# Side-chain choices in a minibinder for a HigB toxin

The starting design is an 89-residue minibinder that lays two helices and their connecting loop against a HigB family toxin from a type II toxin-antitoxin system. All structures and binding effects described here are computed, not measured.

Target sequence: MRVIAKRTLVRFWEVPGCEDAKAPLESWHDLVLKADWRSPQDVKAQIGNASICANNRVVFNIGGNKYRLVVEMQYRAGIAWVKFVGTHKRYDEIDVETINEY

Starting design: SRELKIKLIKIIKILIKILQIDPDFEDLKLVASMAMEVAKKLGFTEVYNAIAKKKQEVKEYEKKGYMPKSVIQRLIRDFKTIKKKVENQ

Here is the predicted structure of the unmutated complex.
């Protein structure tokens, strides 16, 4: 699938204190580039700890429990659209279904 | 195929959403190229050429370092027209 956008991930791990997000976000990005996910079930089958949410949103755990990545999955288009990346604390303050921080 | 046509419509909708929310030259070029690949597979030559022209306009504005709001609004209208052409194929 194509990711919109890797630059959002890069800007996040360049924030002081978030540098340890780089390796797991790059691993996630490389995995998604190779993936042909056509449904939430395909995502869950490959990434078992992913959370399937409403409004085509999927939440990924990054760096264990330290970071959250919210992605709008456009399965028929073949696009993974990054909507939020942040600390677990910031994630608890957002609305997963409506967040648009990309 | 019918599935490729649906895919093309969804990709064009995403182009429109990018333009409406936060236009980015790399995102627009990437998603326009995805749409062109599907249009080519479908043999939708007029659609392919229309999207290619819009992608080239994005590249020209990228050289200038910005895209005026009036150009963004025109590109939205143009992609809506292209989407309707795909729907009517």
């Amino acid at each position: 699938m194509r990711v919109i956008a890797k630059r959002t991930l890069v800007r996040f791990w360049e924030v002081p204190g978030c540098e340890d997000a780089k390796a797991p976000l790059e691993s996630w990005h490389d995995l998604v580039l190779k993936a042909d996910w056509r449904s939430p079930q395909d995502v869950k089958a490959q990434i078992g700890n992913a959370s399937i949410c409403a409004n085509n949103r999927v939440v990924f755990n990054i760096g264990g429990n330290k970071y959250r990545l919210v992605v709008e999955m456009q399965y028929r288009a073949g696009i993974a659209w990054v909507k939020f990346v942040g600390t677990h604390k910031r994630y608890d303050e957002i609305d997963v279904e409506t967040i648009n921080e990309y | 195929s019918r599935e490729l046509k649906i895919k093309l419509i969804k990709i064009i909708k995403i182009l429109i959403k990018i333009l409406q929310i936060d236009p980015d030259f790399e995102d627009l070029k990437l998603v326009a190229s995805m749409a062109m690949e599907v249009a080519k597979k479908l043999g939708f030559t007029e659609v392919y050429n229309a999207i290619a022209k819009k992608k080239q306009e994005v590249k020209e504005y990228e050289k200038k370092g910005y895209m005026p709001k009036s150009v963004i609004q025109r590109l939205i209208r143009d992609f809506k027209t292209i989407k309707k052409k795909v729907e009517n194929q």

The binder's first helix runs from target R76 and A77 across strand residues Q74, I79, W81 and E72. The loop meets target R7, and the second helix covers target R2, I4 and I79. Each candidate is compared with the parent sequence, the best design up to that point.

## D24Q

Problem: What happens when the binder's loop aspartate becomes glutamine?

Solution: D24Q is predicted to stabilize the complex greatly and is carried forward. D24 formed a salt bridge with target R7. Q24 still rests against that arginine, while binder E26 gains a bridge to it. With binder D27 also nearby, a neutral residue may allow a better arrangement of acids around R7.

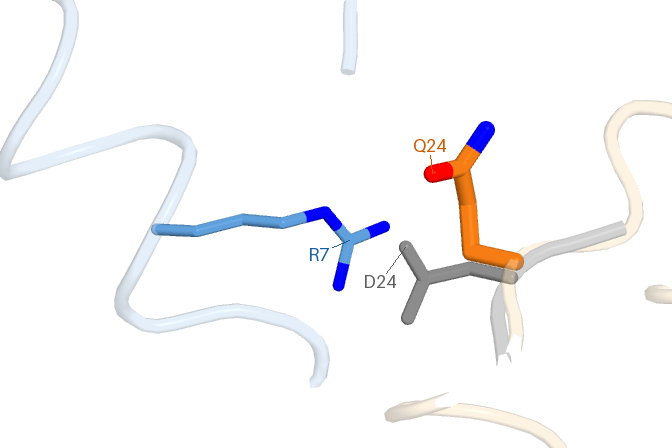
D24Q beside target R7, with the old side chain gray, the new one orange and the target blue. In every panel, a dashed line is a polar contact in that particular model; a bond that most other predictions lack is treated as absent in the text.

## I14W

Problem: How does tryptophan fare at position 14 in the first helix?

Solution: I14W comes out far behind in the prediction. Isoleucine nestles against target Q74, I79 and W81, whereas the variant cannot be placed reliably. The double ring is probably too bulky for this space.

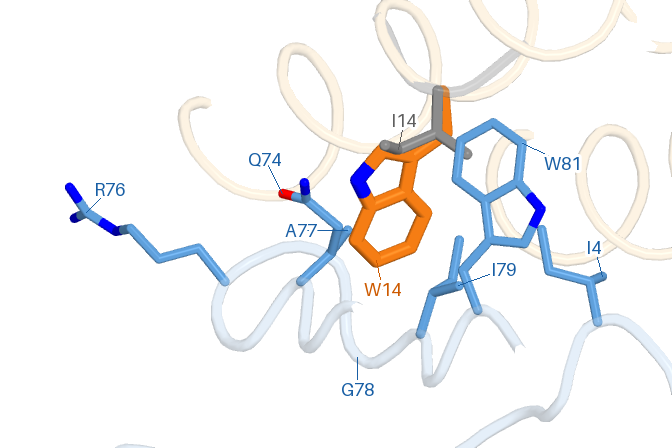
I14W overlaid on the parent pose, near target Q74, I79 and W81.

## K7E

Problem: What does reversing the charge at binder position 7 do?

Solution: Computed binding goes down sharply with K7E. In the parent sequence, this first-helix lysine only grazes target R76 and A77, yet the variant has no dependable binding position. Such light contacts do not explain the loss.

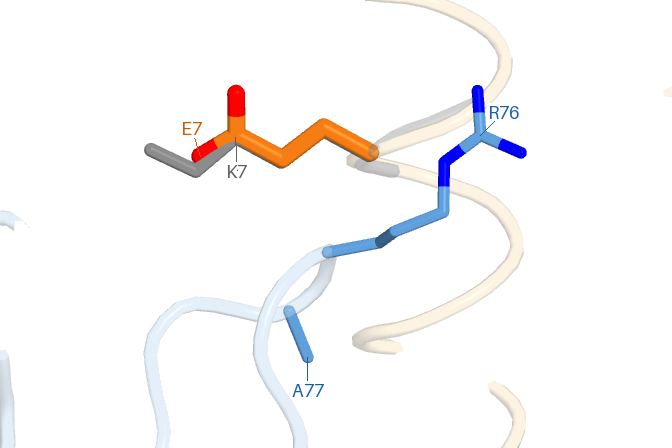
K7E superimposed on the parent pose beside target R76 and A77.

## K17R

Problem: Does it matter which basic residue occupies position 17 in the first helix?

Solution: Predicted binding is stronger with K17R, which joins the parent sequence. Both residues form a salt bridge with target E72 and lie against W81. Arginine's broad, flat guanidinium group may serve these partners better, despite approaching the positive charge of target K83.

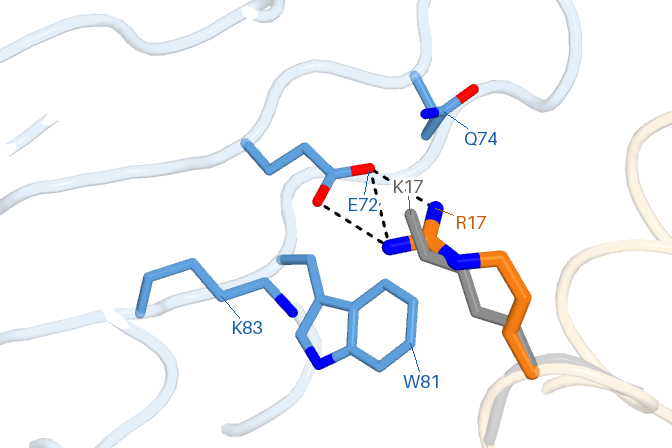
K17R among target E72, Q74, W81 and K83.

## E3A and D22L

Problem: What follows when two binder acids give way to nonpolar residues?

Solution: Together, E3A and D22L are predicted to destabilize the complex. Position 3, in the first helix, makes no lasting target contact either way. Loop position 22 trades a light touch on target Y102 for one on E101, and binder I21 gains contact with target W81. These contacts reveal neither the cause nor the change responsible.

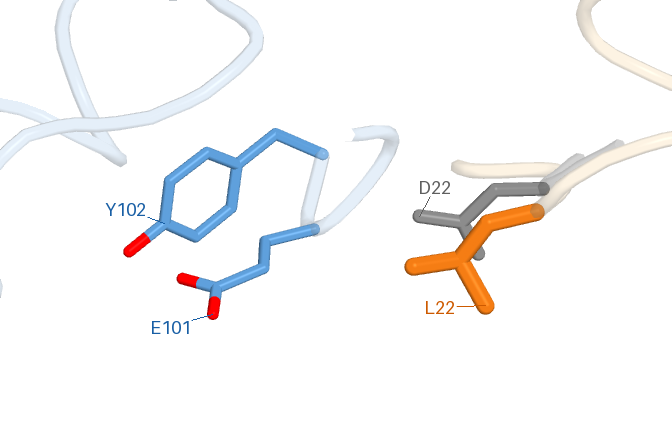
D22L near target E101 and Y102.

## M34Q

Problem: How does glutamine compare with methionine in the second helix?

Solution: M34Q makes predicted binding much weaker. Methionine lies against target R2 and I79, while the variant finds no convincing placement. Glutamine is similar in size, so its polar amide may be a poor match for I79 and the hydrocarbon stem of R2.

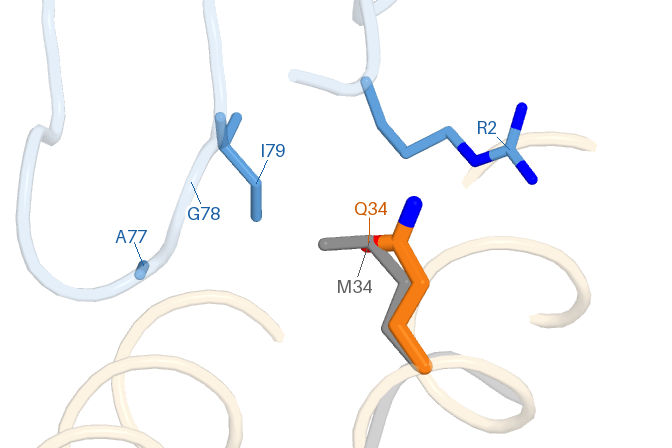
M34Q overlaid on the parent pose by target R2 and I79.

## R17I

Problem: What is the effect of a branched hydrophobic residue at binder position 17?

Solution: R17I is predicted to destabilize the complex severely. Isoleucine keeps the contact with target W81 but loses the salt bridge to E72. Although the close approach of like charges at target K83 also disappears, the bridge appears to matter more.

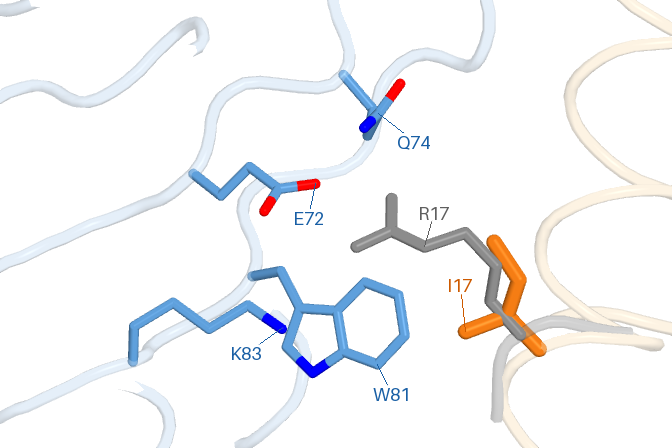
R17I with target E72, W81 and K83.

## K7F and E26Q

Problem: How does the binder respond to an aromatic ring at 7 and an amide at 26?

Solution: K7F with E26Q falls far behind in the prediction. Binder K7 brushed target R76 and A77, and E26, in the second helix, paired with target R7. The variant's placement is uncertain. Glutamine cannot keep that salt bridge, but either change could account for the loss.

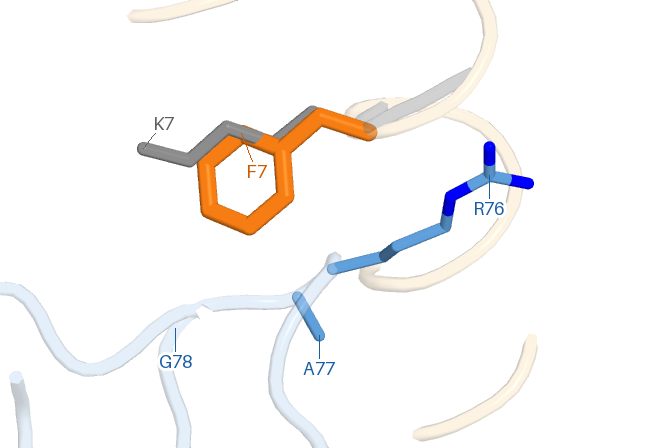
K7F laid onto the parent pose near target R76, A77 and G78.

## K7G

Problem: What if binder position 7 has no side chain?

Solution: Computed binding drops steeply with K7G. Glycine makes no persistent target contact, the binder shifts, and its K10 loses contact with target R76 and A77. Glycine tends to loosen helices, which may contribute here, though that cannot explain the earlier loss with glutamate.

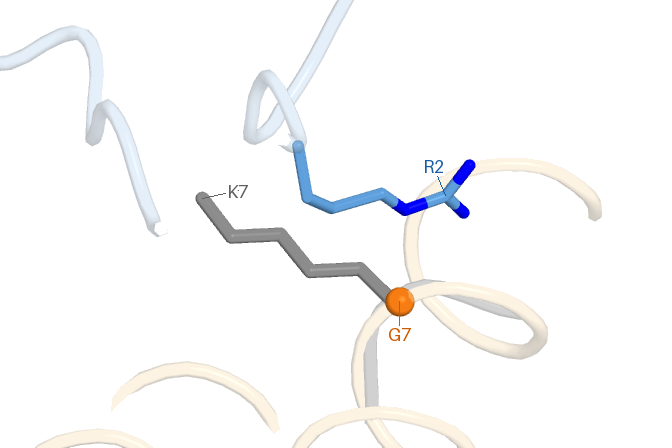
K7G with target R2, the old binder laid onto the new pose.

## I14Y

Problem: How does tyrosine perform at binder position 14?

Solution: Predicted binding is far weaker with I14Y. No reliable arrangement replaces isoleucine's fit against target Q74, I79 and W81. Together with the tryptophan result, this suggests a site shaped for a compact aliphatic side chain.

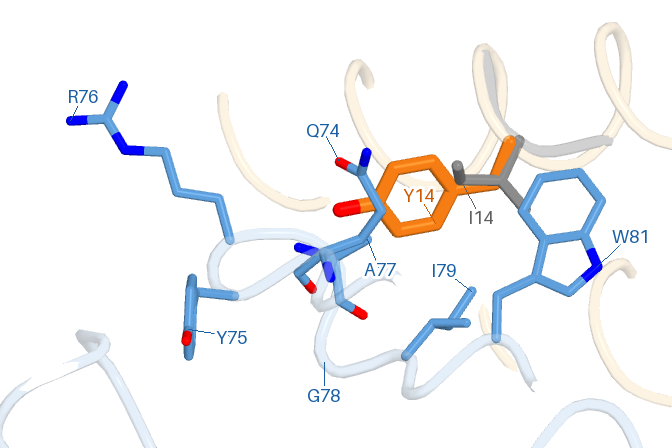
I14Y superimposed on the parent pose among target Q74, I79 and W81.

## R17W and D22F

Problem: What do aromatic residues at binder positions 17 and 22 do together?

Solution: R17W with D22F is predicted to destabilize the complex greatly. Arginine engaged target E72 and W81, while aspartate skimmed Y102. The new contacts are uncertain. Losing the E72 bridge is a plausible cause, as with R17I, but the phenylalanine's share is unknown.

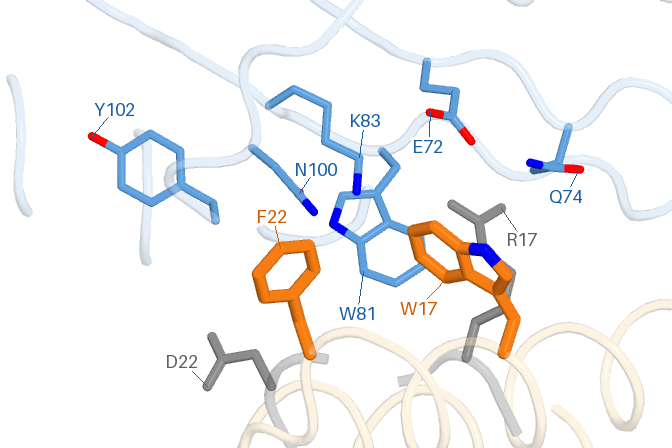
R17W and D22F with target E72, W81, N100 and Y102.

## R17V and E26N

Problem: What results from valine at binder position 17 and asparagine at 26?

Solution: With R17V and E26N, computed binding goes down a long way. The candidate has no well-defined pose, and neither new residue can make its predecessor's salt bridge, to target E72 and R7 respectively. Both losses may count, but their effects cannot be separated.

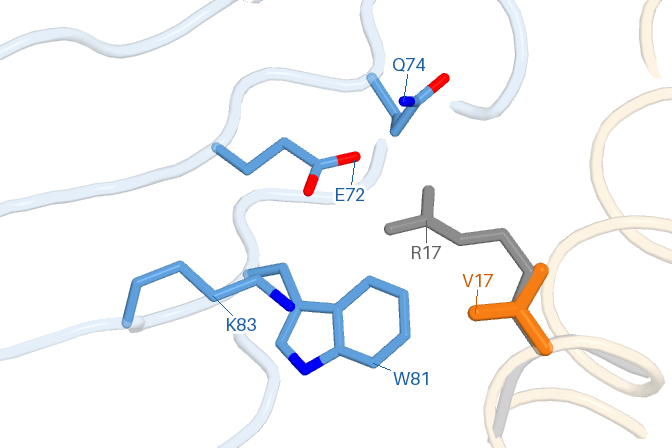
R17V overlaid on the parent pose near target E72, W81 and K83.

## I6F

Problem: How does phenylalanine compare with isoleucine early in the first helix?

Solution: I6F leaves predicted binding about the same and is not kept. Isoleucine rests against target R76, which the ring only grazes. Close packing here seems to contribute little.

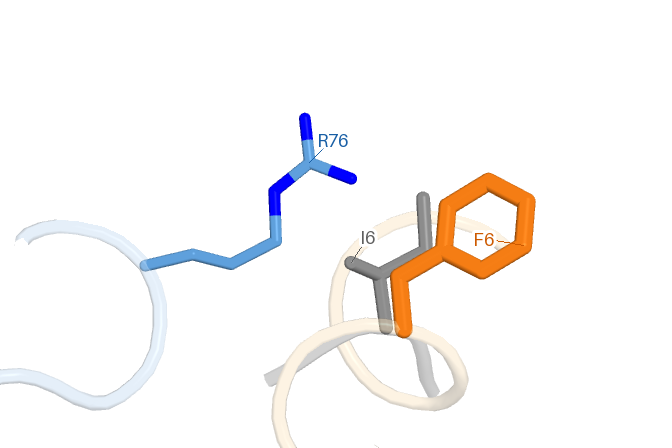
I6F beside target R76.

## I6L and K10D

Problem: What happens with leucine at binder position 6 and a charge reversal one turn along?

Solution: I6L with K10D comes out ahead in the prediction, and both changes enter the parent sequence. L6 preserves the contact with target R76. K10 lay against target R76 and A77, whereas D10 forms a salt bridge with R76, and binder K7 now settles against both residues. Replacing like charges with an opposite pair probably helps, though this candidate does not isolate that change.

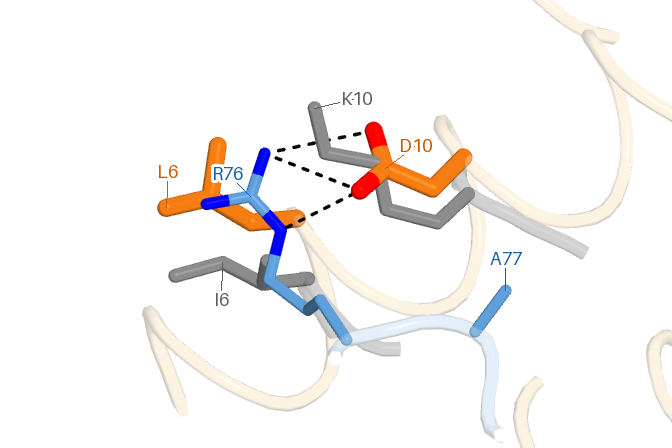
K10D and I6L near target R76 and A77.

## D10N

Problem: What does exchanging the acid at binder position 10 for its amide do?

Solution: Predicted binding is weaker with D10N. Asparagine touches target R76 and A77 without a salt bridge, and binder L6 and K7 lose their contacts with that patch. Because the side chain's shape hardly changes, the result points to the negative charge.

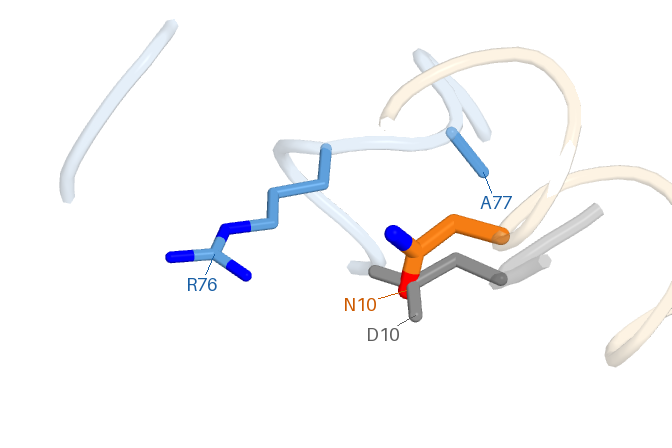
D10N beside target R76 and A77.

## D10Y and Q24E

Problem: How do tyrosine at binder position 10 and glutamate in the loop fare?

Solution: D10Y with Q24E comes out behind in the prediction. Tyrosine contacts target R76 and A77, replacing the R76 salt bridge with a hydrogen bond, and binder L6 and K7 again lose contact. E24 stays against target R7. The pattern resembles D10N, although restoring an acid to the loop may also cost something.

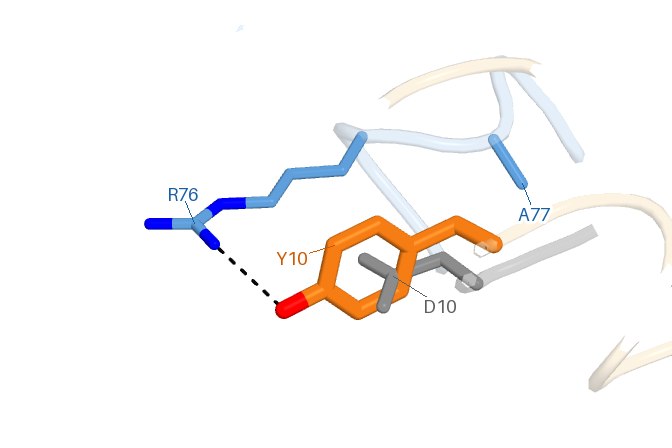
D10Y with target R76 and A77.

## I11L

Problem: Does moving the side-chain branch at position 11 in the first helix matter?

Solution: Computed binding is essentially unchanged by I11L, so isoleucine stays. Both residues sit against target A77, which appears to accept either shape.

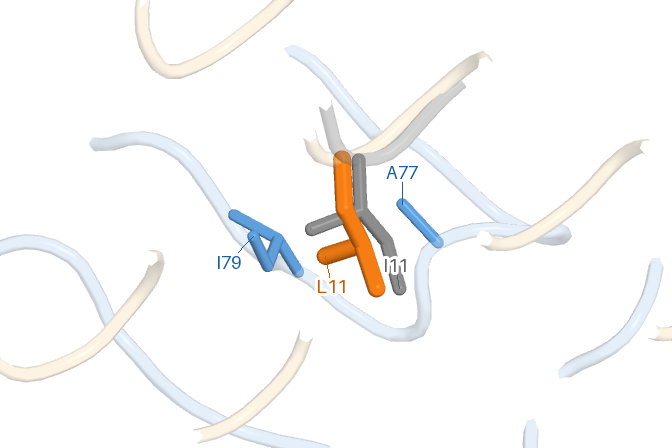
I11L near target A77 and I79.

## What this target wants from a binder

The best design carries I6L, K10D, K17R and D24Q. Its interface is modelled with confidence, and its predicted binding is much stronger than the starting design's.

Final sequence: SRELKLKLIDIIKILIRILQIDPQFEDLKLVASMAMEVAKKLGFTEVYNAIAKKKQEVKEYEKKGYMPKSVIQRLIRDFKTIKKKVENQ

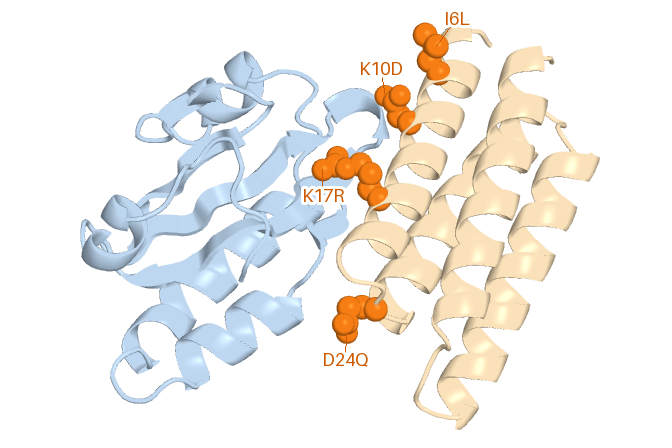
The final complex, with the target pale blue, the binder pale orange and side chains that differ from the start as orange spheres.

The predictions favor a nonpolar center, with compact binder I14 against target Q74, I79 and W81, and binder M34 against target R2 and I79. Binder I18, I21, L30 and V31 extend this surface but were not varied.

Around that center, they favor complementary charges: binder R17 facing target E72, and binder D10 facing target R76. At target R7, the preferred arrangement is a neutral binder Q24, with E26 and D27 supplying the salt bridges. Binder positions 6 and 11 tolerate the hydrophobic alternatives tried.

The predictions argue against large aromatic rings at binder position 14, a polar amide at 34, and removing the charge at 10 or 17. They also favor keeping binder K7, since every candidate that replaces it falls far behind, even though its contacts in those parent sequences are light.